Side-chain swaps in a minibinder against a DUF7716 protein

A leucine sits among glutamates on one helix of the target, a greasy spot on an acidic surface. The target is a bacterial DUF7716 domain-containing protein, and the binder is a helical minibinder of 81 residues.

Target sequence: MIKFIGIKNLIDSKENLSDYGFIYTLRNDDVETREGLLKCTFLLPENENDELLIESNKDYKNWLESPTFTDVVNNYMENHSDAATHSLINAVLHYWNHDDFLD

Starting binder: MSQEEIDEMIKNFEEQKKFLLEEAEKVEKGGVEALTPEFLKEFERERGVKVSGRSPEEVYLQLMIFARRAQAFIDRLRRLQ

Structure prediction before any mutation:
């Protein structure tokens, strides 16, 4: 199981994320605000046993699917060269709220 | 994993599956209005999905997807027994 503290670290590692499955957070983490995402604990299963353990535990919740997160970040970067971390976080929040990409 | 841990996980997934199927049946019979707003908000938050403003058919499908997911975890756990 791999952990990232804060969405900045998750963004920086996007090229190493799984091609399938969910990214998880702690149940009580705030995924609805920028300040919340900067403090979230993101959990990524490395195998089927990790996934079973996370999914069976009420302390965790699903967030975005890993390939969806990567696509949201990459899409914004393709339309905005040199995008700052703050703008990438805003793109992720837009997707979370609207189920579409921010151009 | 011990056999006791596997049995506890199966129990938890069976409960999740049962609950999701019950909520799906409510939507099938009575539309999205049959679900409480509190359940819909919790489902969105816990499962990382958006169901607000969607058709009854789309909400039903999302509930069934997660019920089938729970069954897939049960099947994987039973292969370890």
């Amino acid at each position: 199981m791999i952990k990232f503290i804060g969405i900045k670290n998750l963004i920086d590692s996007k090229e190493n994320l799984s091609d399938y499955g969910f990214i998880y957070t702690l149940r009580n983490d705030d995924v609805e605000t920028r300040e919340g995402l900067l403090k979230c604990t993101f959990l990524l299963p490395e195998n089927e046993n990790d996934e079973l353990l996370i999914e069976s535990n009420k302390d965790y919740k699903n967030w975005l699917e890993s390939p969806t997160f990567t696509d949201v970040v990459n899409n914004y970067m393709e339309n905005h060269s040199d995008a700052a971390t703050h703008s990438l976080i805003n793109a992720v929040l837009h997707y979370w709220n609207h189920d579409d990409f921010l151009d | 994993m011990s056999q006791e841990e596997i049995d506890e996980m199966i129990k938890n997934f069976e409960e999740q599956k049962k609950f999701l199927l019950e909520e799906a049946e409510k939507v099938e019979k009575g539309g999205v209005e049959a679900l409480t707003p509190e359940f819909l908000k919790e489902f969105e938050r816990e499962r990382g999905v958006k169901v607000s403003g969607r058709s009854p058919e789309e909400v039903y499908l999302q509930l069934m997807i997660f019920a089938r997911r729970a069954q897939a975890f049960i099947d994987r756990l039973r292969r370890l027994q």

All structures here are computed, and each effect on binding is a prediction from the modelled interface, not a measurement.

At the start, binder helices 1 and 3 lie against the target helix bearing that leucine, L52, along with E48, E51, E55 and S56. Binder helix 2 and the following loop meet target R27, N62, W96 and D99. Each variant makes one swap in the template, meaning the best design so far.

The G48->Q variant's predicted grip on the target is looser than before. In the binder loop, G48 only grazes target N62, W63 and W96. Glutamine rests against both tryptophans, but binder E46 loses its backbone hydrogen bond to target N62, and binder R54 its salt bridge to target D99.

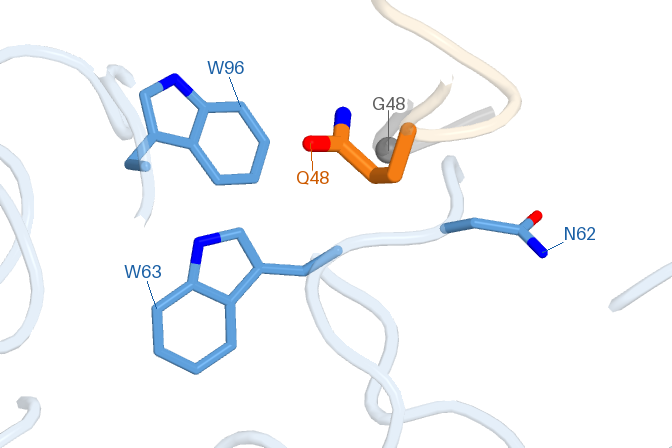
G48->Q beside target N62, W63 and W96, with the old side chain gray, the new one orange and target residues blue. Here and below, any dashes link polar atoms that lie close in one sampled model; only those that persist from model to model count as bonds in the text.

Computed for G48->S: weaker binding to the target. Serine fits against target N62, W63 and W96 and hydrogen-bonds to the W63 backbone, so the contacts do not explain the decline. Since both a small and a longer side chain fare worse, the loop may need a backbone shape that glycine adopts most easily. G48 stays.

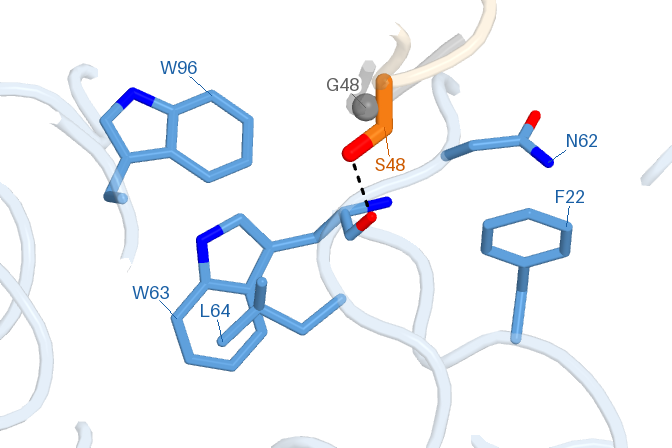
G48->S with target F22, N62, W63, L64 and W96.

Carrying F73->W, the binder is predicted to bind better than the template. On binder helix 3, F73 lies against target E51, L52 and E55. Tryptophan covers E48, E51 and L52 and hydrogen-bonds to E55. Its broad ring and NH donor plausibly suit a leucine surrounded by carboxylates, although several polar contacts shift elsewhere too. W73 enters the template.

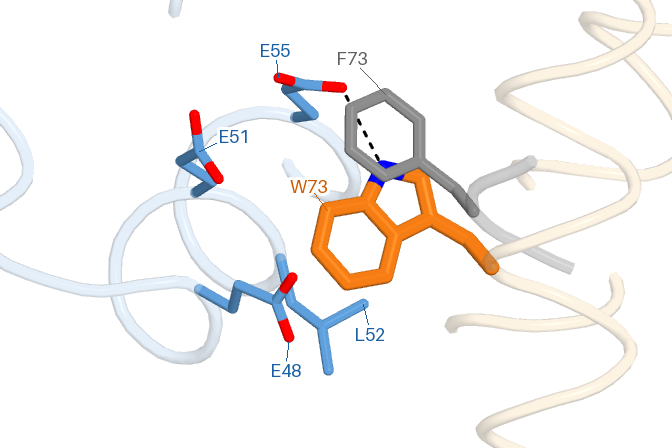
F73->W with target E48, E51, L52 and E55.

The computed binding call for R76->Y against the target is a gain. One turn further along binder helix 3, this swap trades a salt bridge to target E48 for ring contact with target L52, which binder M9 now reaches as well. Covering the leucine may be worth more than an exposed ion pair. Y76 is carried forward.

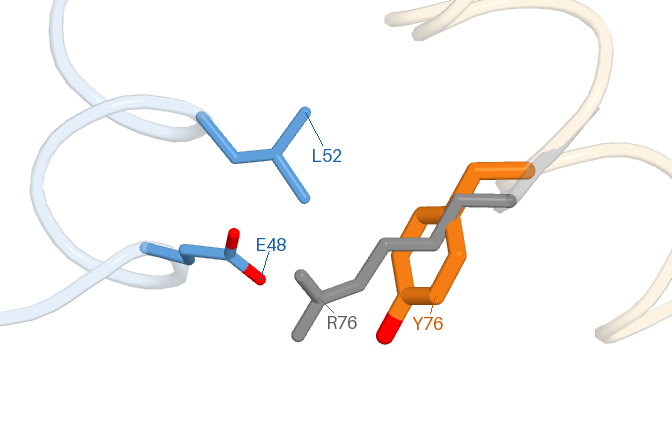
R76->Y with target E48 and L52.

There is reason to expect that F13->S makes binding to the target much weaker. From binder helix 1, F13 presses against target L52, E55 and S56. With serine, the binder has no reliably predicted placement, probably because so small and polar a group cannot fill the space the ring leaves.

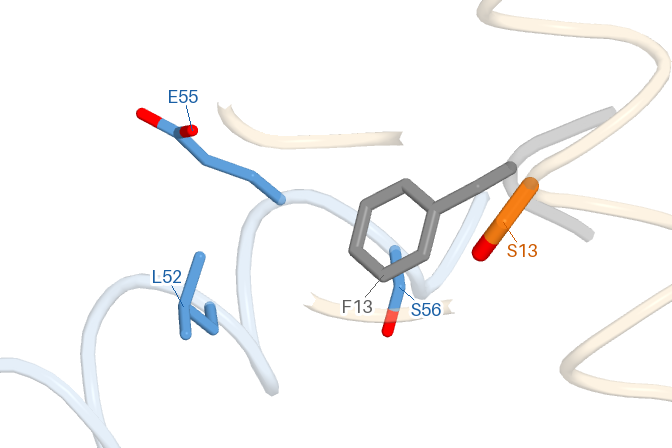
F13->S with target L52, E55 and S56.

A swap is made in the binder: Q16->T. The predicted outcome for binding is essentially no change. Q16, on helix 1, hydrogen-bonds to the backbone of target E55, while the shorter threonine makes no lasting contact. That bond seems dispensable, or is offset by new links from binder E42 and R45 to target R27. The template keeps Q16.

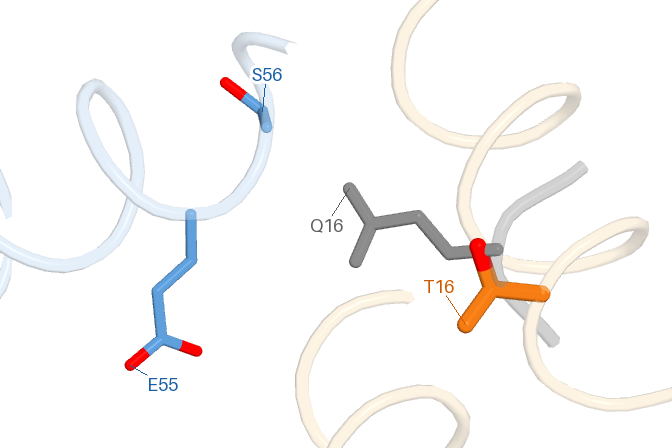
Q16->T with target E55 and S56.

The L77->F variant's modelled grip is far looser than the template's. L77 on binder helix 3 meets target L52, leucine against leucine, and phenylalanine leaves the docking uncertain. Both side chains are hydrophobic, so the likely trouble is the size and rigid shape of the ring.

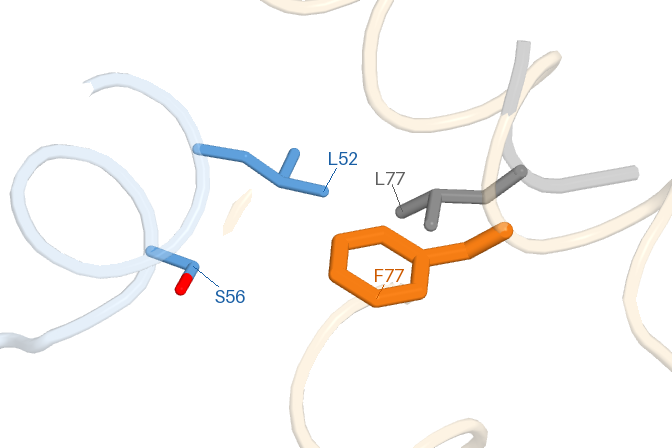
L77->F with target L52 and S56.

Computed for K41->E: weaker binding. K41 on binder helix 2 just brushes target E32, W96 and N97, and glutamate finds no stable partner. Binder R45 loses its salt bridge to target E32, and binder N12 and Q16 lose hydrogen bonds to the target backbone, though other contacts form. Added negative charge near an acidic surface may be the cost.

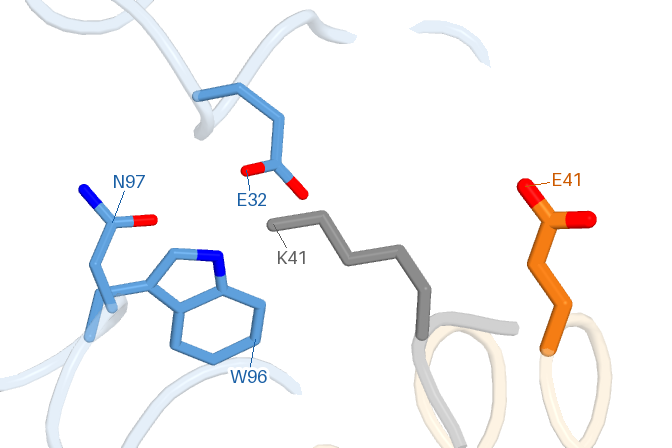
K41->E with target E32, W96 and N97.

Carrying W73->L, the binder is expected to bind far worse than the template. Leucine has neither the broad face that tryptophan lays over target E48, E51 and L52 nor a donor for target E55, and no trustworthy arrangement of the complex emerges. Given that phenylalanine also docks here, the position appears to call for an aromatic ring.

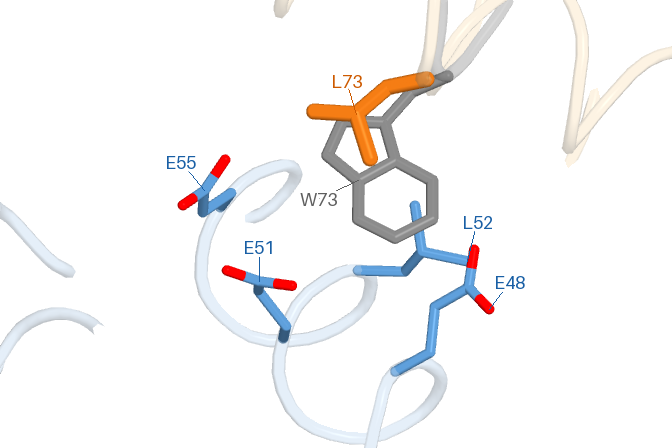
W73->L with target E48, E51, L52 and E55.

The predicted binding call for F13->R is a large loss. Arginine might seem a match for the nearby target glutamates, but without the ring's contacts to target L52, E55 and S56, the binder cannot be placed with confidence. Together with the serine result, this suggests that position 13 needs nonpolar bulk, which a long charged side chain does not replace.

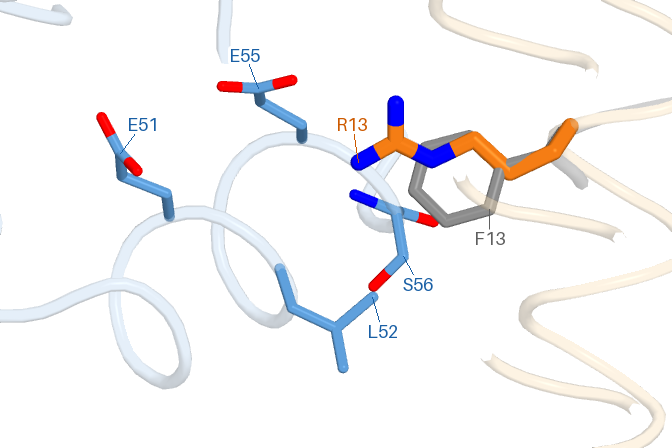
F13->R, with the variant laid onto the earlier design's pose, beside target E51, L52, E55 and S56.

There is reason to expect that E44->D makes binding neither appreciably stronger nor weaker. E44 on binder helix 2 only skims target W96. Aspartate ends up near the like charge of target E32, and binder R45 loses its bridge to that residue, apparently at little cost. The template retains E44.

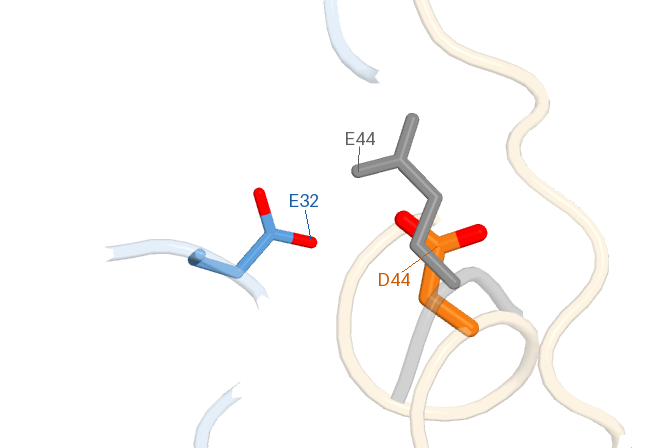
E44->D, with the old binder laid onto the new pose, beside target E32.

The binder takes the swap R69->L. The computed outcome for binding is a steep decline. From helix 3, R69 forms salt bridges with target E51 and E55 and lies along E55. Leucine holds no steady contact, and binder W73 loses its hydrogen bond to E55. Binder R47 pairs with that glutamate instead, evidently without making up the difference.

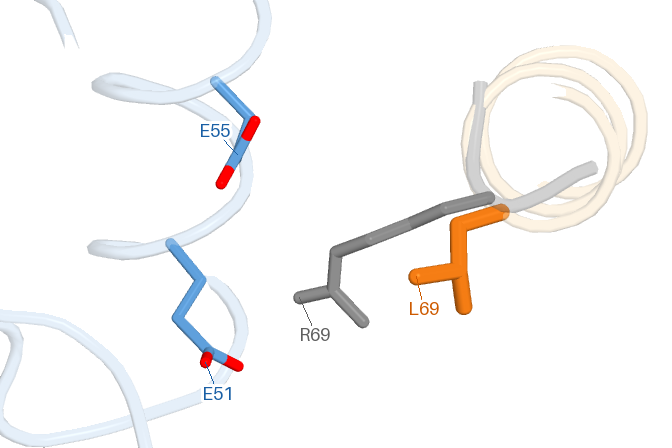
R69->L with target E51 and E55.

The R69->Y variant's grip is predicted to be much looser than the template's. Tyrosine is large and can donate a hydrogen bond, yet it settles on neither target E51 nor E55, and binder R47 again takes up E55. The likely missing ingredient is positive charge at the end of a long, flexible side chain.

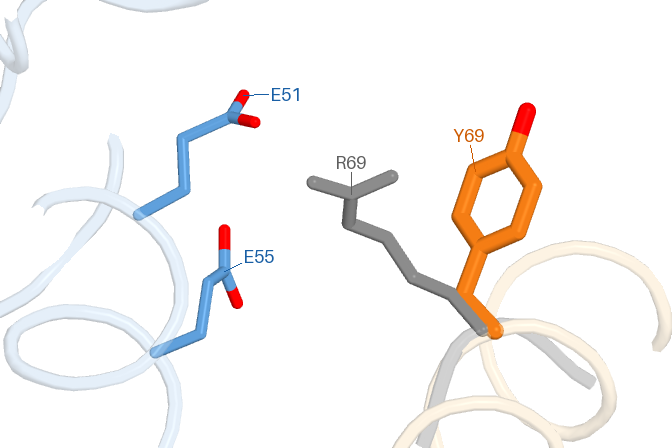
R69->Y with target E51 and E55.

Computed for K50->L: roughly unaltered binding. In the binder loop, K50 lies against target Y95, W96 and D99 and hydrogen-bonds to the W96 backbone. Leucine keeps only the contacts with the two aromatic residues, which suggests that lysine's charge adds little here. The swap is not carried forward.

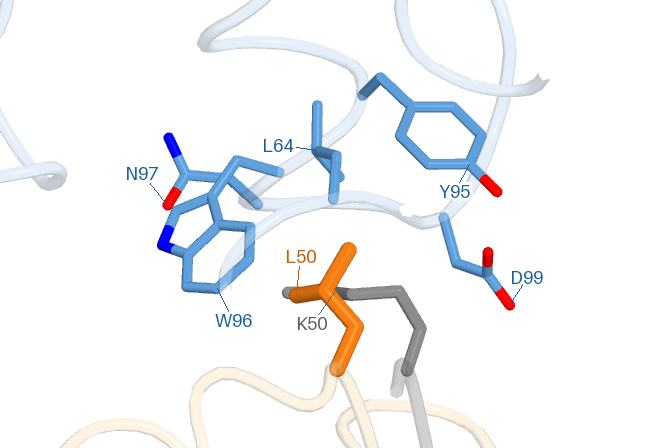
K50->L with target L64, Y95, W96, N97 and D99.

Carrying N12->Y, the binder is modelled as binding better than the template. On binder helix 1, N12 hydrogen-bonds to the backbone of target S56. Tyrosine instead spreads over target S56 and K58, while binder Q16 loses its bond to the target E55 backbone. Wider coverage at the end of the target helix may outweigh those hydrogen bonds. Y12 joins the template.

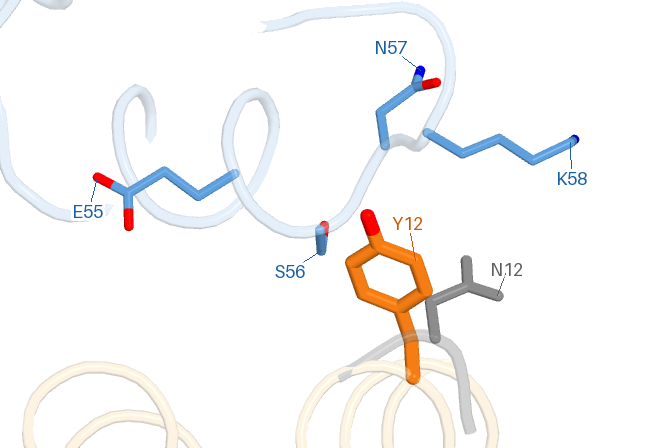
N12->Y with target E55, S56, N57 and K58.

The computed call for E46->V is a gain in binding. E46 on binder helix 2 forms a salt bridge with target R27. Valine nestles against that arginine, and the backbone-to-backbone hydrogen bond with target N62 returns. R27 still has polar partners, since binder E42 now pairs with it and binder R45 bonds to its backbone, despite their like charges. This reseating plausibly accounts for the gain, and V46 is kept.

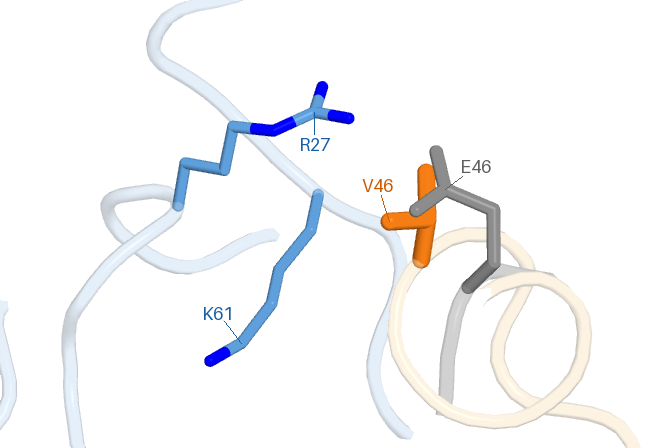
E46->V with target R27 and K61.

There is reason to expect that R69->Q makes binding far weaker. Glutamine gives up the salt bridges to target E51 and E55 and makes only glancing contact with target F22. Binder R47 once more moves to target E55 without rescuing the design. Aliphatic, aromatic and neutral polar replacements all fall well short, which points to arginine's charge and reach.

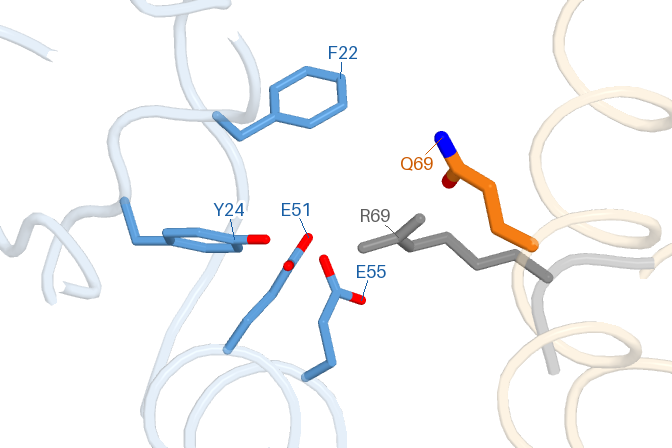
R69->Q with target F22, Y24, E51 and E55.

The best design overall carries N12->Y, E46->V, F73->W and R76->Y. It is predicted to bind far better than the starting binder, and its interface is modelled with confidence.

Final binder: MSQEEIDEMIKYFEEQKKFLLEEAEKVEKGGVEALTPEFLKEFERVRGVKVSGRSPEEVYLQLMIFARRAQAWIDYLRRLQ

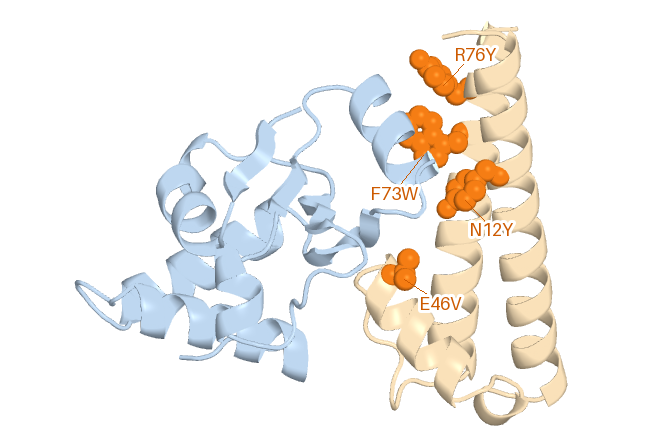
The whole final complex, with the target pale blue, the binder pale orange and the side chains that differ from the start as orange spheres.

The predictions favor a binder that surrounds target L52 with well-fitted nonpolar side chains while satisfying the glutamates beside it. Binder M9, F13, W73, Y76 and L77 make that enclosure. Of the residues tried, phenylalanine does best at position 13, leucine at 77, tyrosine at 76, and tryptophan at 73, where it also hydrogen-bonds to target E55. Binder R69 supplies the long positive side chain that pairs with target E51 and E55.

Around this core, the predictions favor tyrosine at binder position 12 against target S56, valine at 46 against target R27 with a backbone bond to target N62, and glycine at binder position 48. Binder positions 16, 44 and 50 each tolerate the one swap tried. The changes to avoid in the binder are removing the ring at 13 or 73, putting a ring at 77, neutralizing 69, adding a side chain at 48 and making 41 acidic.